# Minibinder variants against the Brevibacillus head-to-tail stopper

Target sequence: MIDVSEVITDPDFAQPFTVHRKGGDWVKGRWVSSDVPPIRMTGVVIVADAKTLEQLPEGDRVTGLMSFYSTQELFETREEGTSDQIEWRGERYRVKRVFPYVDYGYYKAVAERVKGK

Starting binder sequence: GEAEIERLLARFSPDEQAGVSILARIYAQMVGMSERKLAKMRRLIKRALRGAEPFIVRLVEALFERAERQ

Modelled complex:
Amino acid sequence: MIDVSEVITDPDFAQPFTVHRKGGDWVKGRWVSSDVPPIRMTGVVIVADAKTLEQLPEGDRVTGLMSFYSTQELFETREEGTSDQIEWRGERYRVKRVFPYVDYGYYKAVAERVKGK
Amino acid sequence: GEAEIERLLARFSPDEQAGVSILARIYAQMVGMSERKLAKMRRLIKRALRGAEPFIVRLVEALFERAERQ
């Protein structure tokens, strides 16, 4: 309906972040995990608002969630691997949910800060 | 106001609301921070809205007006 990709990639609004992704292959009926080289992305980063929290299962409605908006695909936990981790401003965030708003030119990933260690 | 926004949003599915919602969220972050960035964002949004249906344009305008009052 409205393509917002130009807005979310503009340097005045977007920020760089790095995606750490686990990949893998099916080997004889078992999933074998492997690391993927880090992926550099650019997108908008905003604290998750009340509306976003309402879209999550109650157990995932915690404080400190961040929304990452990118033209490149981000992954929640799926059959082919665990969810992406996003490195932004020196912190790590684990993706909890992805909303693929592709008709508007972007993916929205809601992620929780990984506490230490 | 709020009643107009609710009426306009009722014409959209949750997925259809997504693009409009992100624009309003970004705009709200910029209010009070930088007039240059707000002007740039308005220009980019105007470009994105070329050829859009009038009710979509009105929704975006109403959302921005709400953000400015905050």

The site on the Brevibacillus head-to-tail stopper comprised a hydrophobic patch (Ile2, Val4, Val7, Phe13, Val44, Ile46), acidic residues (Glu6, Asp10, Asp12, Asp49) and tyrosines (Tyr69, Tyr101, Tyr104, Tyr106). The 70-residue starting binder, the initial lead, met it mainly through helices 2 and 3. All structures and binding effects came from prediction, not laboratory measurement.

## Trial 1: Lys37Arg+Leu44Lys

The predicted effect of Lys37Arg+Leu44Lys on binding, judged against the starting design, was a large reduction. No reliable pose emerged. Binder Lys37 had touched target Asp12, while Leu44 had covered target Glu6, Val7, Asp10 and Phe13. Burying a charge beside valine and phenylalanine may have been costly.

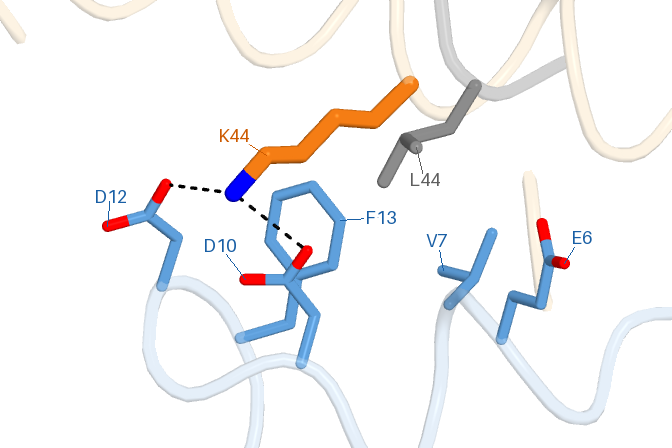
Leu44Lys, with the old side chain gray, the new one orange, and target residues including Val7, Asp10 and Phe13 blue. In every panel, a dashed line is a polar contact in that particular model; the text goes by what most predictions agree on, which may be fewer bonds.

## Trial 2: Glu16Leu+Ala18Ser

Modeling suggested that, upon Glu16Leu+Ala18Ser, the binder roughly retained its affinity. Binder position 16 exchanged a backbone hydrogen bond to target Tyr104 for packing against that tyrosine and target Ile2. Binder Ser18, like the alanine, touched target Tyr101 and hydrogen-bonded to Tyr106. Gains and losses elsewhere may have balanced out, and neither mutation was kept.

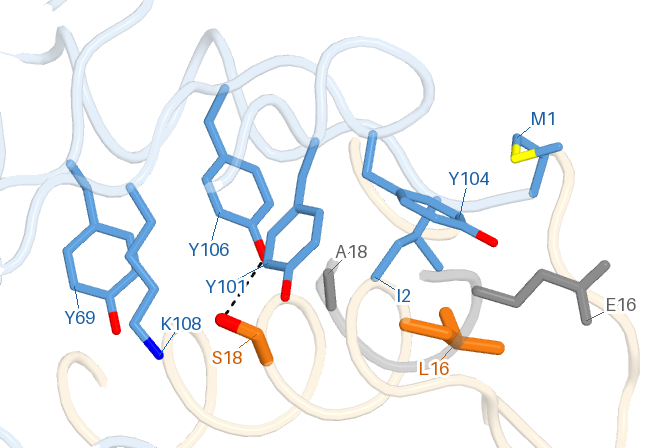
Glu16Leu+Ala18Ser with target Ile2, Tyr101, Tyr104 and Tyr106.

## Trial 3: Ile22Leu+Ile45Ala

Next to the starting design, the Ile22Leu+Ile45Ala variant was predicted to bind far better, and it became the current lead. Binder Leu22 stayed against target Val4 and Tyr69 but left Tyr106. Position 45 had no steady target contact before or after.

Elsewhere, binder Ala48 and Gly51 gained backbone-to-backbone hydrogen bonds with target Asp3 and Met1, respectively, while binder Glu16 and Ala18 lost their bonds to target tyrosines. Leucine and alanine both suit helices better than isoleucine and may have let the binder settle differently, although neither mutation was tested alone.

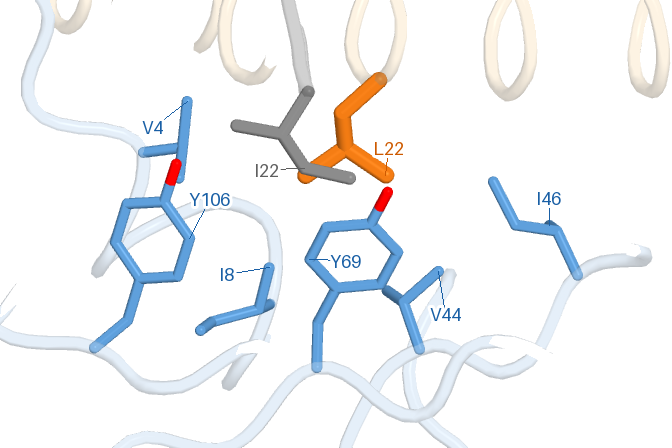
Ile22Leu with target Val4, Tyr69 and Tyr106.

## Trial 4: Gln29Ala+Lys40Arg

Against the current lead, the computed effect of Gln29Ala+Lys40Arg was a large drop in binding. Binder Arg40 preserved the salt bridges to target Asp10 and Asp12 but lost contact with Phe13, and the backbone bond to target Met1 disappeared. Binder Gln29 had only grazed target Ile46, so the fit of lysine's hydrocarbon stem may have mattered alongside its charge.

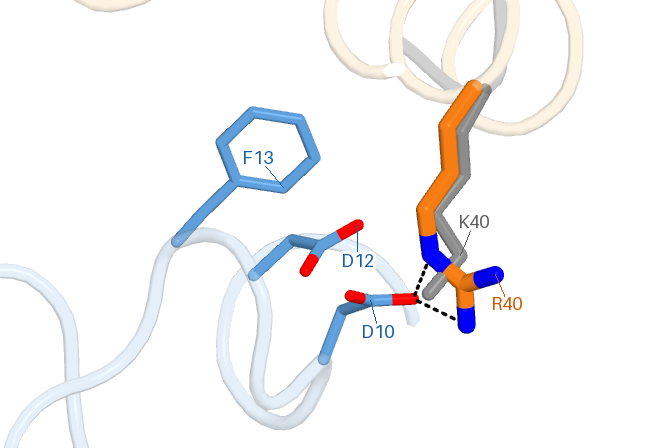
Lys40Arg with target Asp10, Asp12 and Phe13.

## Trial 5: Gln29Ile+Lys40Met

Modeling indicated that, with Gln29Ile+Lys40Met, the binder lost much of its affinity. It could not be placed with confidence. Methionine could in principle lie against target Phe13, but it lacked the charge to pair with target Asp10 and Asp12, a plausible source of the loss.

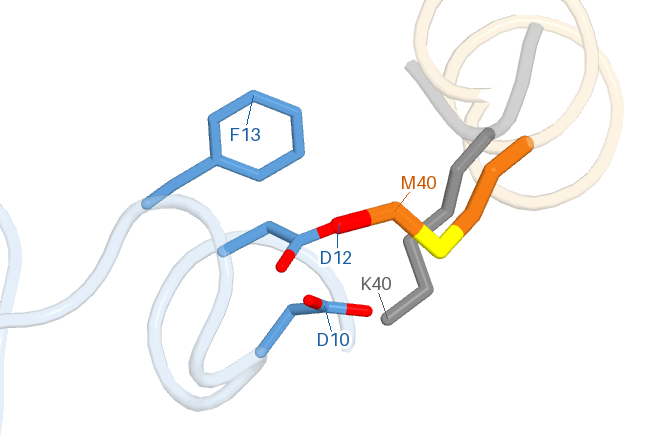
Lys40Met with target Asp10, Asp12 and Phe13.

## Trial 6: Leu22Trp+Arg25Gln

Beside the current lead, the Leu22Trp+Arg25Gln variant was expected to bind far worse. Binder Trp22 additionally reached target Val7, Ile8 and Tyr106, hydrogen-bonding to the last. Binder Gln25, however, lost arginine's salt bridge to target Asp49 and its hydrogen bond to the target Val47 backbone. The bond to target Asp3 also vanished. These polar losses, or tryptophan's bulk, may have outweighed the added packing.

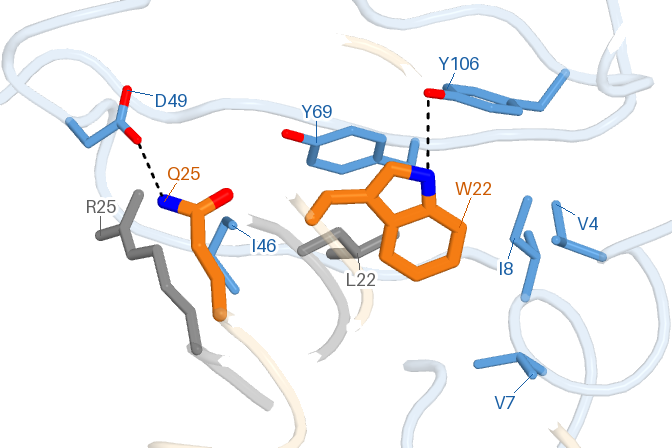
Leu22Trp+Arg25Gln with target Val7, Ile8, Asp49 and Tyr106.

## Trial 7: Glu6Tyr+Leu22Phe

The predicted effect of Glu6Tyr+Leu22Phe on binding was about neutral, and the current lead stood. Binder Phe22 kept target Val4 and Tyr69 and added Val7, Ile8 and Val44, while binder position 6 lost a faint contact with target Lys51. The pocket apparently had room for a larger nonpolar ring.

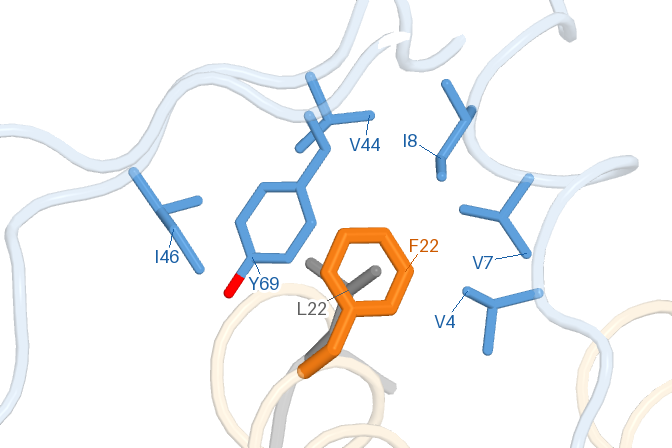
Leu22Phe with target Val4, Val7, Ile8, Val44 and Tyr69.

## Trial 8: Leu22Glu+Met41Arg

Modeling suggested that, upon Leu22Glu+Met41Arg, affinity fell sharply. No dependable pose was found. Binder Leu22 had rested on target Val4 and Tyr69, and binder Met41 on target Val7 and Phe13. Both replacements probably put charges against a surface unable to compensate for their lost hydration.

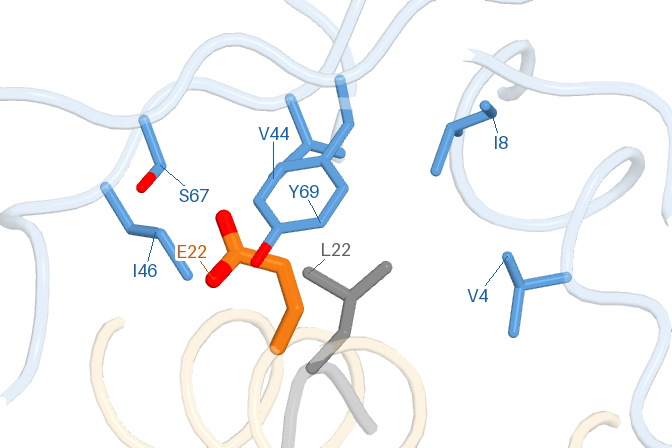
Leu22Glu, laid onto the earlier design's pose, with target Val4, Val44 and Tyr69.

## Trial 9: Asp15Leu+Arg47Tyr

Compared with the current lead, the Asp15Leu+Arg47Tyr variant was predicted to bind far worse. Binder Leu15 touched target Tyr101 and Tyr104 as aspartate had. Binder Tyr47 still met target Glu6 but could not form arginine's salt bridge. That was the clearest contact change, though position 15 may also have contributed.

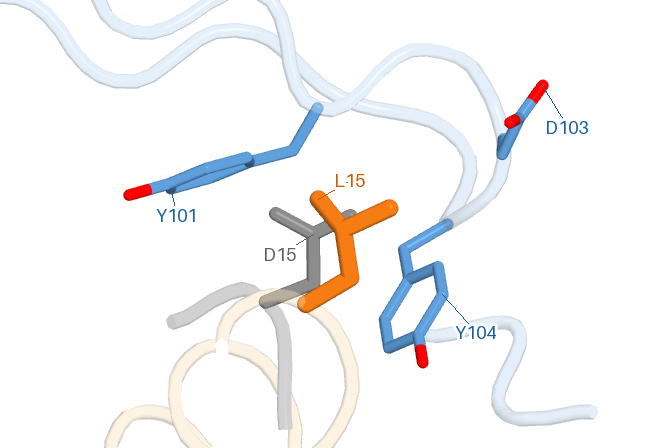
Asp15Leu with target Tyr101, Asp103 and Tyr104.

## Trial 10: Arg25Thr+Ala48Asn

The modeled effect of Arg25Thr+Ala48Asn, judged against the current lead, was a reduction in binding. Binder Thr25, short and neutral, retained target Ile46 but lost Asp49 and the Val47 backbone. Binder Asn48 hydrogen-bonded to target Glu6, giving up the backbone bond to target Asp3 and contact with Val4. The new interactions seemed a poor exchange.

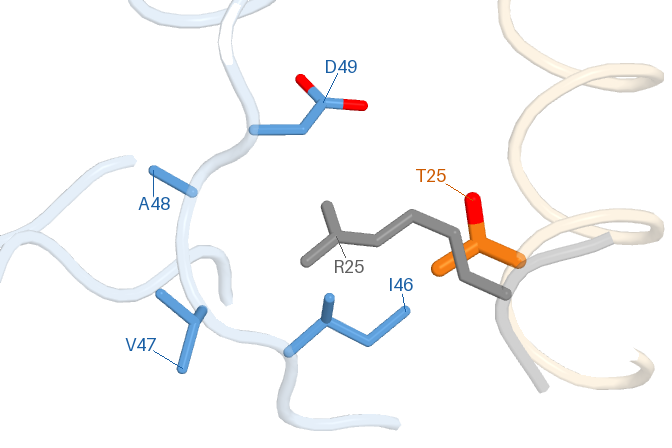
Arg25Thr with target Ile46, Val47 and Asp49.

## Trial 11: Ala48Lys+Leu49Arg

Modeling suggested that Ala48Lys+Leu49Arg cost the binder much of its affinity. Its placement was uncertain. Binder Ala48 had sat close to target Asp3 and Val4, with binder Leu49 against target Ile2. Long, charged side chains probably suited this partly hydrophobic stretch poorly, despite the nearby acids.

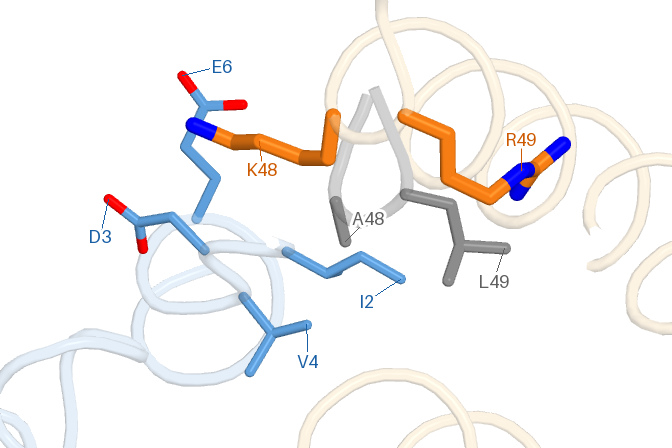
Ala48Lys+Leu49Arg with target Ile2, Asp3 and Val4.

## Trial 12: Arg47Gly+Ala48Gln

Next to the current lead, the Arg47Gly+Ala48Gln variant was computed to bind far worse. No trustworthy complex emerged. Glycine removed the side chain that paired with target Glu6 and may have loosened binder helix 3, while glutamine may have crowded the approach to target Asp3.

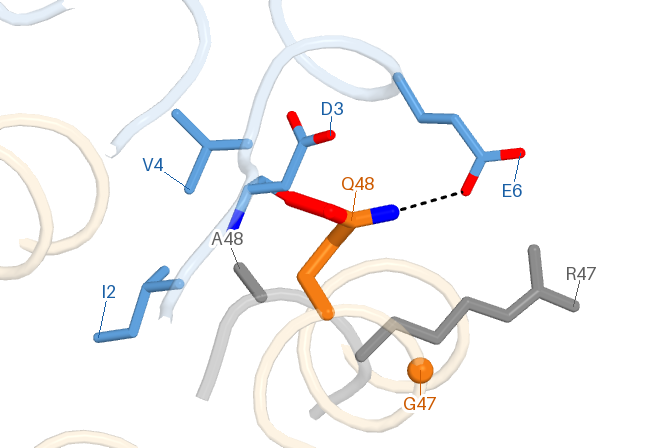
Arg47Gly+Ala48Gln with target Asp3, Val4 and Glu6.

## Trial 13: Phe12Ala+Met30Leu

The predicted effect of Phe12Ala+Met30Leu on binding was an improvement, and both mutations joined the current lead. Binder Leu30 lay against target Phe13 as methionine had, and binder loop position 12 still made no lasting target contact. Binder Leu23 and Ile56 gained contacts with target Val7 and Ile2, respectively. This suggested an indirect adjustment of packing that could not be assigned to either mutation alone.

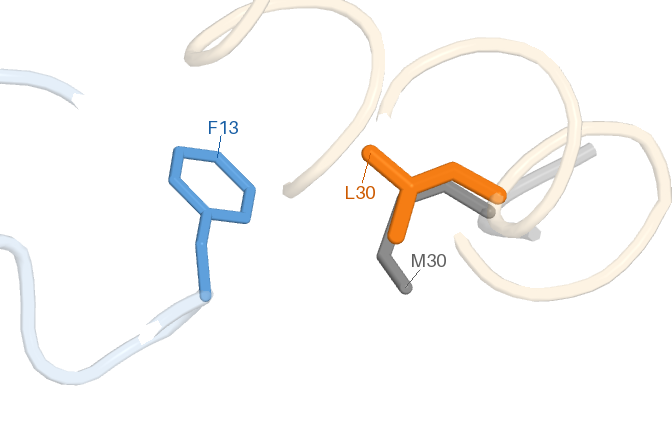
Met30Leu with target Phe13.

## Trial 14: Leu44Phe+Ala48Gln

Modeling suggested that, upon Leu44Phe+Ala48Gln, the new lead lost affinity. Binder Phe44 kept target Val7 but traded Asp10 and Phe13 for Ile2 and Glu6. Binder Gln48 touched target Ile2 and hydrogen-bonded to the Asp3 backbone, yet the backbone-to-backbone bonds with target Asp3 and Met1 were gone. The added bulk may have displaced helix 3.

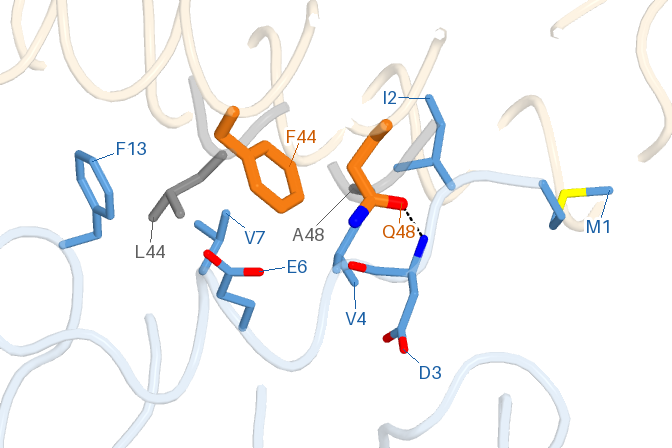
Leu44Phe+Ala48Gln with target Ile2, Asp3, Glu6, Val7 and Phe13.

## Trial 15: Leu22Tyr+Ala48Met

Relative to the current lead, the Leu22Tyr+Ala48Met variant was expected to bind far worse. Its pose was unresolved. Since phenylalanine had been tolerated at binder position 22, likely problems were a buried tyrosine hydroxyl, methionine's bulk beside target Asp3, or both.

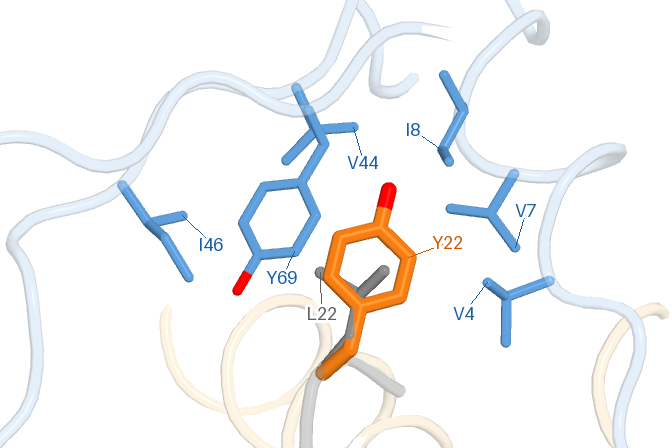
Leu22Tyr with target Val4, Val44 and Tyr69.

## Trial 16: Ser13Thr+Met33Lys

The computed effect of Ser13Thr+Met33Lys on binding, judged against the current lead, was roughly neutral, and neither mutation was retained. Binder position 13 only brushed target Tyr104 with either side chain, and position 33 never engaged the target steadily, consistent with peripheral roles for both loop residues.

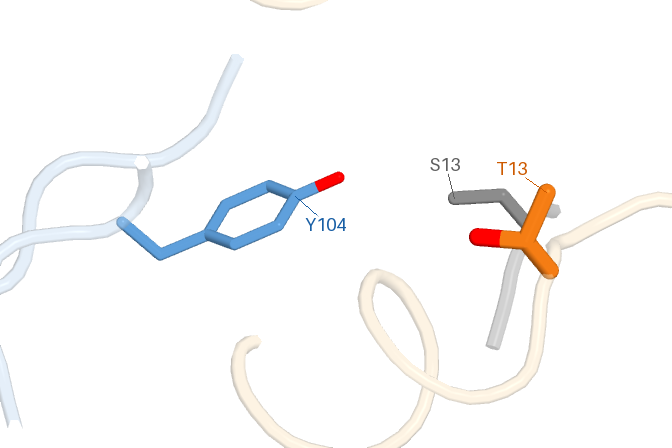
Ser13Thr with target Tyr104.

## The best design and what this target wants

The best design came from trial 13, carried Phe12Ala+Ile22Leu+Met30Leu+Ile45Ala, and was predicted to bind far better than the start, with a confidently modeled interface.

Final binder sequence: GEAEIERLLARASPDEQAGVSLLARIYAQLVGMSERKLAKMRRLAKRALRGAEPFIVRLVEALFERAERQ

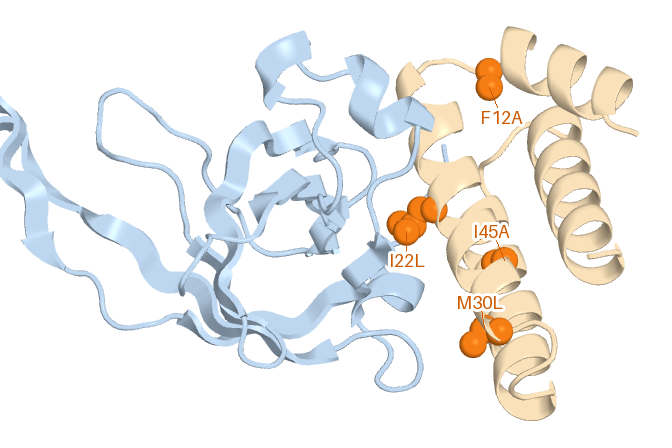
The final complex, with the target pale blue, the binder pale orange, and side chains that differ from the start as orange spheres.

The predictions favored a nonpolar binder core: leucine at 22 (phenylalanine was tolerated) against target Val4 and Tyr69, with binder Leu23, Ile26, Leu30, Met41 and Leu44 covering the patch around target Val7 and Phe13. Around it, they favored binder Arg25, Lys40 and Arg47 facing target Asp49, Asp10/Asp12 and Glu6, respectively. Along the target's N-terminus, they favored backbone pairing through the binder's small Ala48 and Gly51, with Leu49 and Ile56 against target Ile2.

Because mutations came in pairs, single-position preferences remained inferences. On that footing, the predictions argued against putting charge in the core, replacing the three basic residues (even Lys40 with arginine), or enlarging Ala48.